# Fitting a nanobody to a helix of a C-type lectin domain

An isoleucine stands out from a helix of the target, with an acidic stretch on one side and a phenylalanine on the other. The target is a C-type lectin domain-containing protein from the fish group Percomorphaceae, possibly just one domain of it, and the binder is a 121-residue nanobody. All structures and binding outcomes here come from computation, and none has been measured.

Target sequence: MCCFFFMADKLILIKENKTWEEALDYCRIFHRGLVSITNPYQQRWAEVRAKNASSPFVWLSLRYSCTLDLWFWVNDKLVCYEKWSREGKTEDCGRAVGMQSGGQYEWVSQRDNETYNFVCFK

Starting nanobody: QWQLVESGGGLVQAGGSLRLSCTASGFTSNFDLMGWYRQTAGNEREWVALISLDGFTTYADSVKGRFTISRDNAKNTVYLQMNSLKPEDTAVYYCTASYELSIESLKDGYWGQGTPVTVSS

Modelled complex:
């Protein structure tokens, strides 16, 4: 059964533009990791934070593995909940996932050297 | 057996520069997190600059733009270049390291003995 367990952890938006790896390191150093979204409840919490972002996307901890040909959350949780935009799931090396900071809050594959705001587990 | 040894501290006039070094010996691998804390009399240690094994750096607001942290993994050494020094930078500077990439891990991490820095006006 995928992702029935509720997360009690709070989220924090970091309104600084960082690359995906910089965001990952920041959240590991100062918080509890870059956000992962495994259910609709987590998605809603992330949307509430992301609407205050100053960038068009916020980084999530989802990354494409060219070695394994799959998307994975850095914390090794299963990818069972998805909210991809139409045509937004580009499977290529050096890709990580940004969530739109408004509109439909859909997920879009972005080059990991783009700089965006991001959401950590607090 | 193990040591973190700081050097480069001393007395400097305001507006001057110092470069601190900290060399780790007796360890079998590079640290995931290294950095510098400082402590003024009567206060708790506060973080100043941190650097990850991958080279990610972060700075306390009070030193951004003036201090630069770097590391040389081959020498197991971390540096702090301190420019445009102010009297409020006067403190004992401590090198610290951890095999975990979290600031909380430094509380139980490895620490040097400290090197005093005095900035005169």
């Amino acid at each position: 059964m995928c992702c029935f367990f509720f997360m009690a952890d709070k989220l924090i938006l970091i309104k600084e533009n960082k690359t995906w790896e910089e965001a990952l390191d920041y959240c590991r150093i100062f918080h509890r990791g870059l956000v992962s979204i495994t259910n609709p409840y987590q998605q809603r919490w992330a949307e509430v934070r992301a609407k205050n972002a100053s960038s068009p996307f916020v980084w999530l901890s989802l990354r494409y593995s060219c070695t394994l040909d799959l998307w994975f959350w850095v914390n090794d949780k299963l990818v069972c909940y998805e909210k991809w935009s139409r045509e937004g799931k580009t499977e290529d090396c050096g890709r990580a996932v940004g969530m739109q900071s408004g509109g439909q809050y859909e997920w879009v594959s972005q080059r990991d050297n783009e700089t965006y705001n991001f959401v950590c587990f607090k | 057996q193990w040591q973190l040894v700081e050097s480069g501290g001393g007395l400097v006039q305001a507006g001057g520069s110092l470069r601190l070094s900290c060399t780790a010996s007796g360890f079998t691998s590079n640290f995931d997190l290294m950095g510098w804390y400082r402590q003024t009399a009567g206060n708790e240690r506060e973080w100043v600059a941190l650097i990850s094994l991958d080279g990610f750096t972060t700075y306390a607001d009070s030193v951004k733009g003036r201090f630069t942290i770097s590391r040389d993994n081959a020498k197991n050494t971390v540096y702090l270049q301190m420019n445009s020094l102010k009297p409020e930078d006067t403190a004992v500077y401590y090198c610290t390291a951890s095999y975990e990439l979290s600031i909380e891990s430094l509380k139980d991490g490895y620490w040097g003995q400290g090197t005093p820095v005095t900035v005169s006006s």

Numbering runs sequentially along each chain and follows no antibody scheme. The target's isoleucine, I29, meets binder residues L33 in CDR1, F56 in CDR2, and L101 and I103 in CDR3. Its neighbor F30 lies against the binder's W47, L50, T58 and I103.

Each step ranks a variant against the template, the best design so far. Mutations carry forward only when their variant becomes the template.

## Step 1: L50N and I103L

Problem: We need a binder at least as good as the template. Does L50N with I103L clear that bar?

Solution: No, it is predicted to fall short. In the template, L50 of CDR2 rests on target F30, while I103 touches I29 and F30 and makes a backbone hydrogen bond with I29. The variant has no reliable pose. Asparagine brings polarity to a greasy contact and leucine moves a branch point, so either could be responsible.

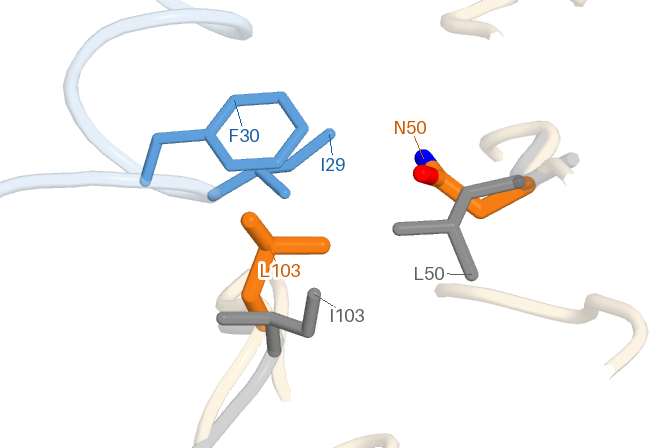
L50N and I103L laid onto the template's pose, with old side chains gray, new ones orange, and target I29 and F30 blue. These views use one predicted model apiece and draw its polar contacts as dashes; the text goes by what most predictions agree on, which may be fewer bonds.

## Step 2: S52R, F56M and S102Y

Problem: What verdict describes the predicted effect of S52R, F56M and S102Y on binding?

Solution: Decline. Binder F56 spreads across target E22, D25, Y26 and I29, whereas S52 in CDR2 has no stable partner and S102 in CDR3 only grazes R28 and I29. The variant cannot be placed with confidence. Losing the ring may hurt, as may enlarging the serines.

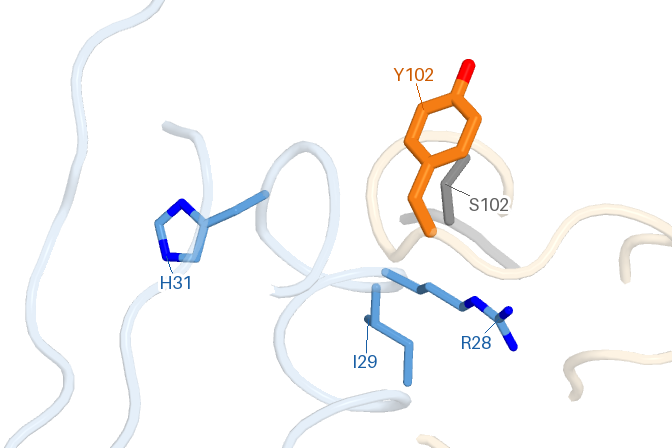
S102Y overlaid on the template's pose, beside target R28, I29 and H31.

## Step 3: L101D

Problem: Would L101D disrupt binding to the target?

Solution: Yes, predicted binding suffers. Binder L101 lies against target R28 and I29. Aspartate might seem a natural partner for the arginine, yet no dependable pose emerges. The leucine probably serves to cover I29 and the hydrocarbon stem of R28, a job that suits a short, charged side chain poorly.

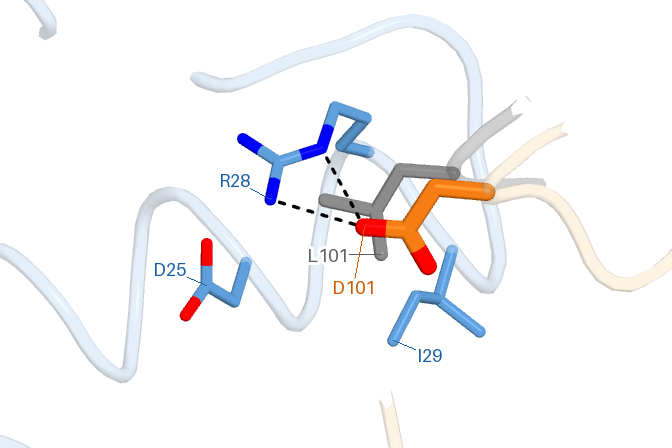
L101D with target D25, R28 and I29.

## Step 4: S52N, D54I and T58G

Problem: Should we expect S52N, D54I and T58G, all in CDR2, to boost binding?

Solution: No, expect a decline. Binder D54 sits near the like-charged target D25, and isoleucine would remove that repulsion. However, glycine gives up the T58 side chain that touches target F30, and position 52 grows larger. With the variant's placement uncertain, these effects cannot be separated.

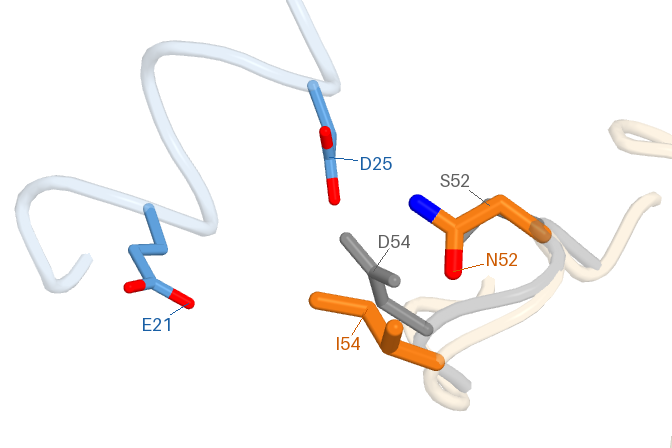
D54I and S52N superimposed on the template's pose, near target E21 and D25.

## Step 5: S52N

Problem: Is S52N alone likely to make the binder stickier?

Solution: No, it is predicted to be less sticky. Binder S52 has no steady contact to lose, so the contacts do not explain why the pose becomes unreliable. Perhaps there is room only for a small residue, which would also fit steps 2 and 4.

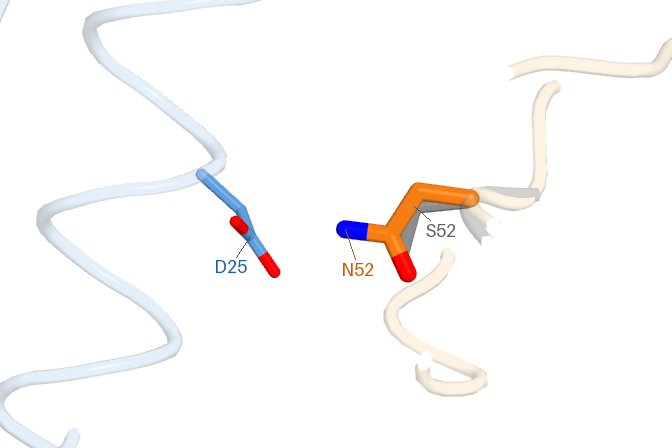
S52N set onto the template's pose, with target D25.

## Step 6: L50W

Problem: Compared with the template, does the L50W version bind better?

Solution: No, computed binding declines. Binder L50 touches target F30, but with tryptophan there the nanobody finds no convincing position. Hydrophobicity alone seems insufficient: the double ring may be too bulky for the space that leucine fills.

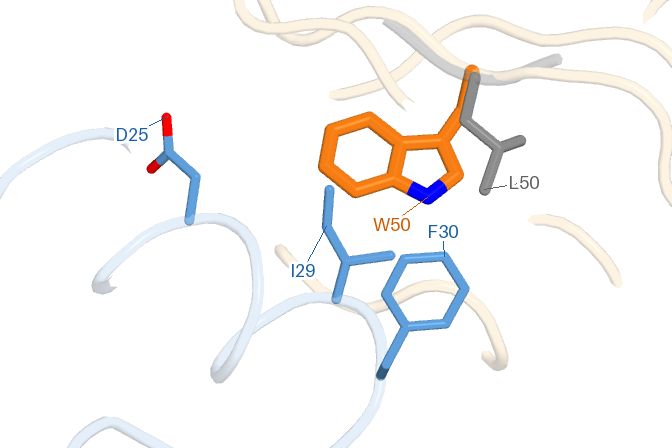
L50W laid onto the template's pose, with target D25, I29 and F30.

## Step 7: F56S and S102T

Problem: Does a variant with F56S and S102T at least match the template?

Solution: No, its predicted binding falls short. Serine cannot reproduce the broad contact of binder F56 with target E22, D25, Y26 and I29. Threonine adds a branch where S102 brushes target R28 and I29. No trustworthy pose results, and although the missing ring is the likelier cause, the pair does not isolate it.

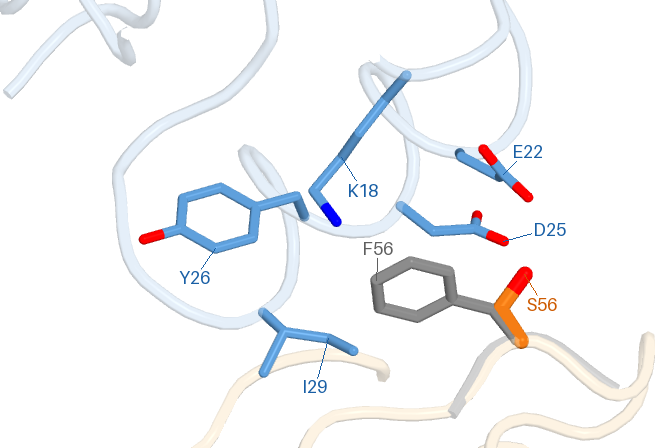
F56S overlaid on the template's pose, with target K18, E22, D25, Y26 and I29.

## Step 8: S102G and K107G

Problem: What do S102G and K107G do to modelled binding?

Solution: Decline. These CDR3 residues offer little direct contact, since S102 skims target R28 and I29 and K107 has no lasting partner. The pose becomes uncertain all the same. Extra glycines may loosen the loop that presents binder L101 and I103.

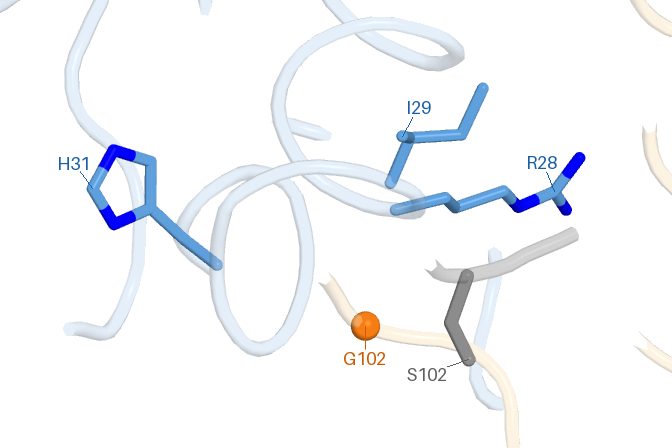
S102G beside target R28, I29 and H31.

## Step 9: E104P

Problem: Would E104P disrupt binding?

Solution: Yes, binding is predicted to weaken. Binder E104 makes no steady contact with the target, yet the variant lacks a reliable pose. Proline restricts the backbone, and here it may distort CDR3 just where I103 hydrogen-bonds to target I29.

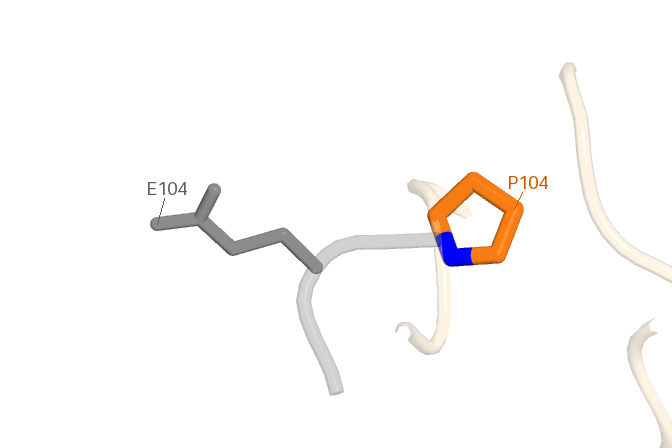
E104P on the template's pose, with no target residue close enough to draw.

## Step 10: D54R

Problem: Should we expect D54R to boost binding?

Solution: Yes, a large boost is predicted. Binder D54 places a negative charge near target D25, whereas R54 lies against D25 and forms a salt bridge with it. Binder S52 also gains a hydrogen bond to D25, and F56 reaches target K18. Turning repulsion into attraction plausibly outweighs the new closeness of R54 to the positive target R28. This variant becomes the template.

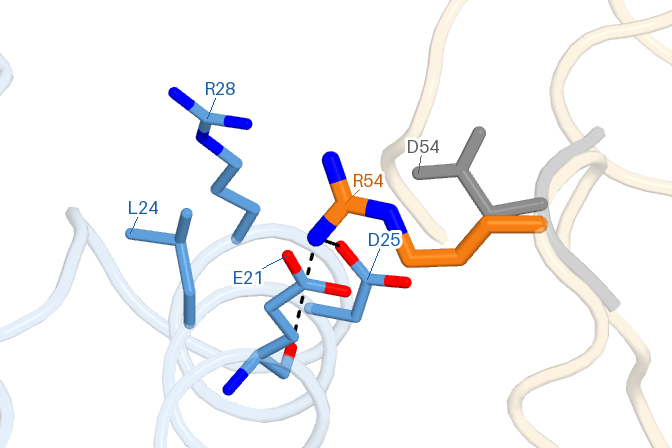
D54R with target E21, L24, D25 and R28.

## Step 11: F56Q and S102D

Problem: Are F56Q and S102D likely to make the binder stickier?

Solution: No, it is predicted to be far less sticky. The template's F56 covers target K18, E22, D25, Y26 and I29, while S102 only grazes R28 and I29. The variant has no settled pose. Flexible, polar glutamine probably replaces the ring poorly, though the added charge at 102 may contribute.

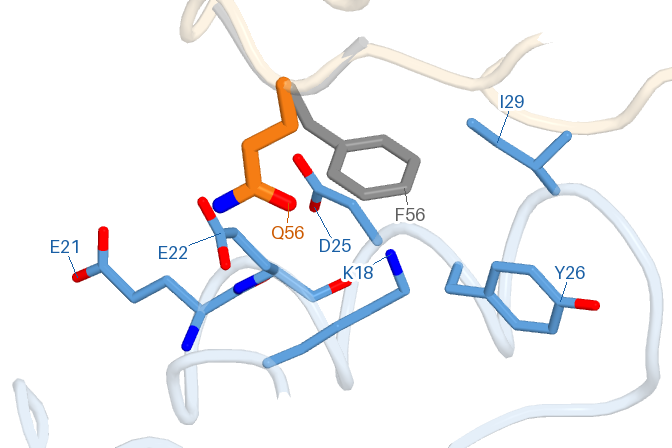
F56Q superimposed on the template's pose, with target K18, E21, E22, D25, Y26 and I29.

## Step 12: L101V

Problem: Next to the template, does the L101V version show improved binding?

Solution: No, predicted binding drops sharply. Binder L101 now touches target D25 as well as R28 and I29, and with valine no credible pose remains. Valine is still hydrophobic but is shorter and branches nearer the backbone, which suggests that reach and shape matter here.

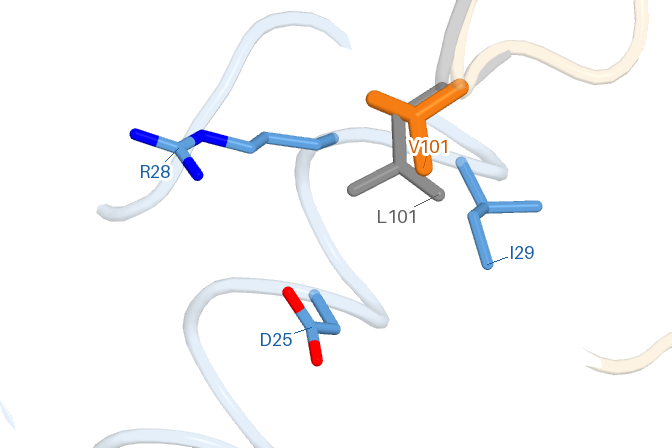
L101V facing target D25, R28 and I29.

## Step 13: F56Y, T58S and L101I

Problem: The template sets the bar. Does a variant with F56Y, T58S and L101I clear it?

Solution: No, it falls short in the prediction. Binder Y56 keeps most of the ring's contacts but loses target K18, S58 still touches F30, and I101 keeps R28 and I29 but loses D25. Elsewhere, binder L50 gains contact with I29 as L33 loses it, and both the S52 hydrogen bond and the R54 packing against D25 disappear. These conservative mutations seem jointly to loosen the fit around D25.

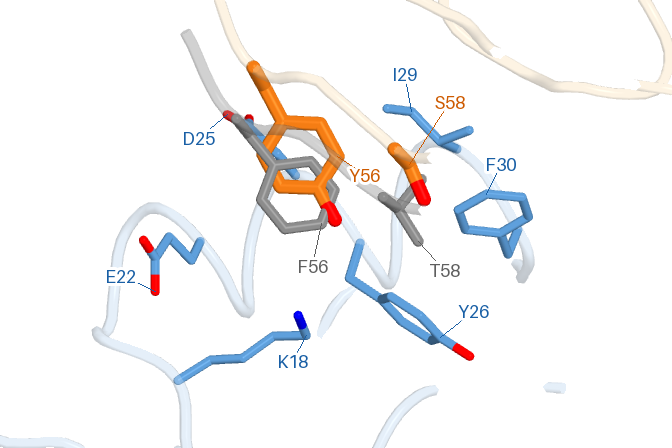
F56Y and T58S with target K18, E22, D25, Y26, I29 and F30.

## Step 14: T58F and K107G

Problem: Which verdict sums up the predicted effect of T58F with K107G?

Solution: Improvement. Binder T58 touches only target F30, whereas F58 spans E22, D25, Y26, I29 and F30. Binder F56 shifts its contacts, gaining target E21 and giving up K18, Y26 and I29. Position 107 has no steady contact before or after. The new ring's coverage is a plausible cause, though this pair alone cannot establish it. Both mutations enter the template.

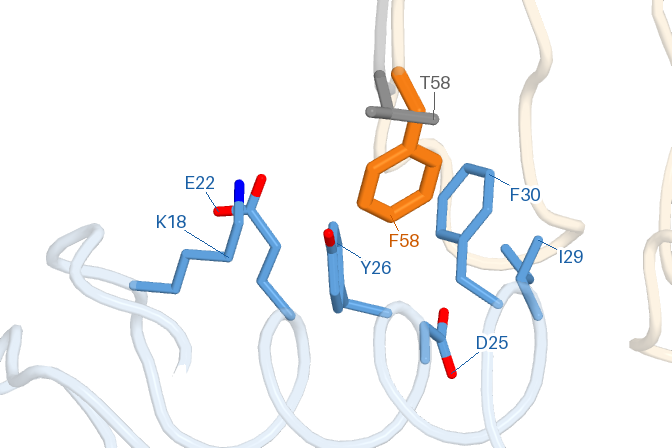
T58F with target K18, E22, D25, Y26, I29 and F30.

## Step 15: F56E and I103H

Problem: Would F56E with I103H disrupt binding?

Solution: Yes, modelled binding is severely disrupted. Binder F56 now lies on target E21, E22 and D25, where glutamate would face like charges. Histidine brings a polar ring to the spot where I103 meets target I29 and F30. Either mutation could explain the lack of a dependable pose.

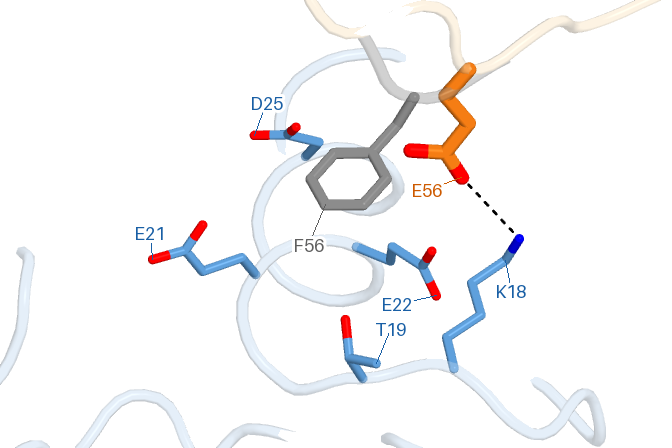
F56E near target K18, T19, E21, E22 and D25.

## Step 16: F58Y

Problem: Should we expect a boost from F58Y?

Solution: No, expect a large decline. Binder Y58 keeps the contacts with target Y26, I29 and F30 but loses those with E22 and D25. The only addition is a hydroxyl, which may fit badly or be costly to bury, pushing the ring off part of the helix.

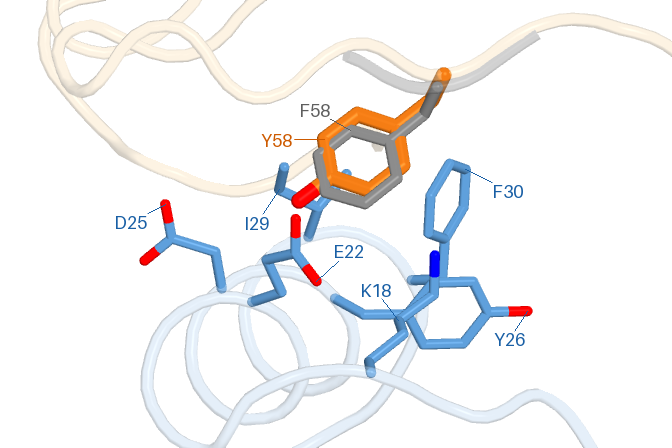
F58Y beside target K18, E22, D25, Y26, I29 and F30.

## Step 17: T57A, S105A and G107K

Problem: Are T57A, S105A and G107K likely to make the binder stickier?

Solution: Yes, it is predicted to be stickier. Position 57 in CDR2 only brushes target E22 before and after, and positions 105 and 107 in CDR3 remain without steady partners. The contacts do not explain the gain, though an effect on loop shape is possible. The variant becomes the template, with lysine back at 107.

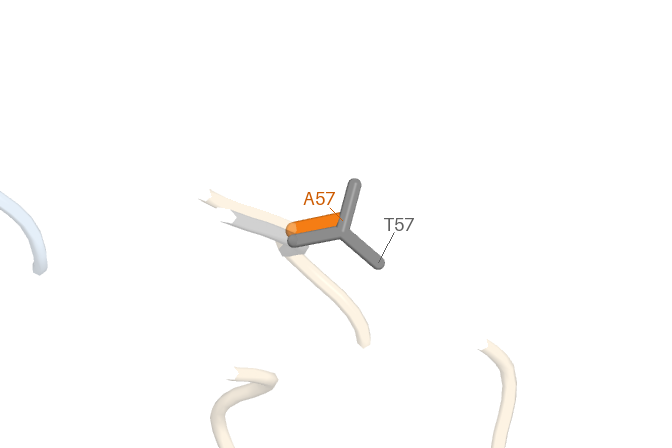
T57A, with no target residue near enough to show.

## Step 18: K107G

Problem: Compared with the template, does K107G alone improve binding?

Solution: No, predicted binding is on a par, and the template keeps K107. Neither residue holds a contact with the target. This suggests that T58F drives the gain in step 14, that T57A, S105A or both drive step 17, and that S102G causes the decline in step 8, although the backgrounds differ.

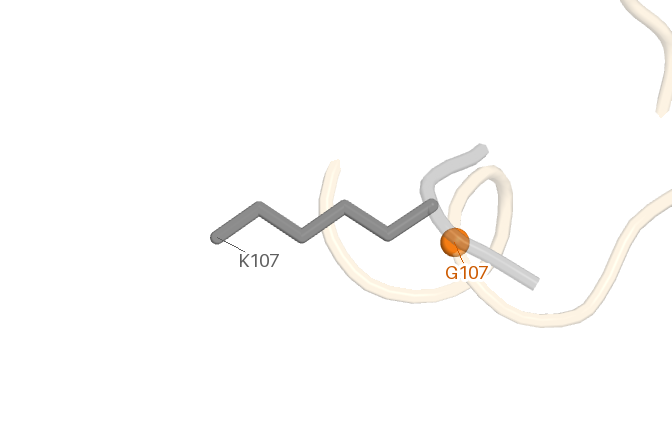
K107G, with no target residue within drawing distance.

## The resulting design and its interface

The best design is the variant from step 17. It differs from the start by D54R, T57A, T58F and S105A, is predicted to bind far better, and has a confidently modelled interface.

Final nanobody: QWQLVESGGGLVQAGGSLRLSCTASGFTSNFDLMGWYRQTAGNEREWVALISLRGFAFYADSVKGRFTISRDNAKNTVYLQMNSLKPEDTAVYYCTASYELSIEALKDGYWGQGTPVTVSS

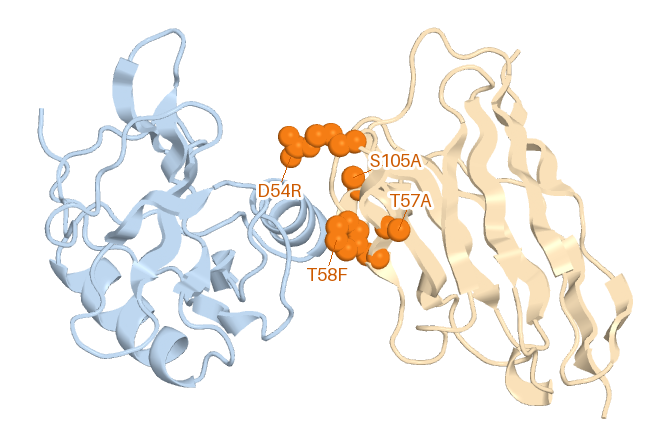
The whole final complex, with the target pale blue, the binder pale orange, and side chains that differ from the start as orange spheres.

The predictions favor a close hydrophobic fit around target I29 and F30, supplied by binder L33, W47, L50, F58, L101 and I103, with the I103 backbone hydrogen-bonded to I29. Shape counts: phenylalanine is preferred to tyrosine at 58, leucine to tryptophan at 50, and leucine to valine or aspartate at 101.

On the acidic side of the site, they favor arginine at binder position 54 for a salt bridge to target D25, and a small serine at 52 for a hydrogen bond to the same residue. Binder F56 covers target E21, E22 and D25, and every variant replacing it fares worse, though always alongside other mutations. Framework K64 adds a salt bridge to target E16.

The predictions argue against negative charge facing D25, against resizing well-fitted hydrophobic side chains, and against proline at 104 or, probably, glycine at 102, on either side of the binder's I103.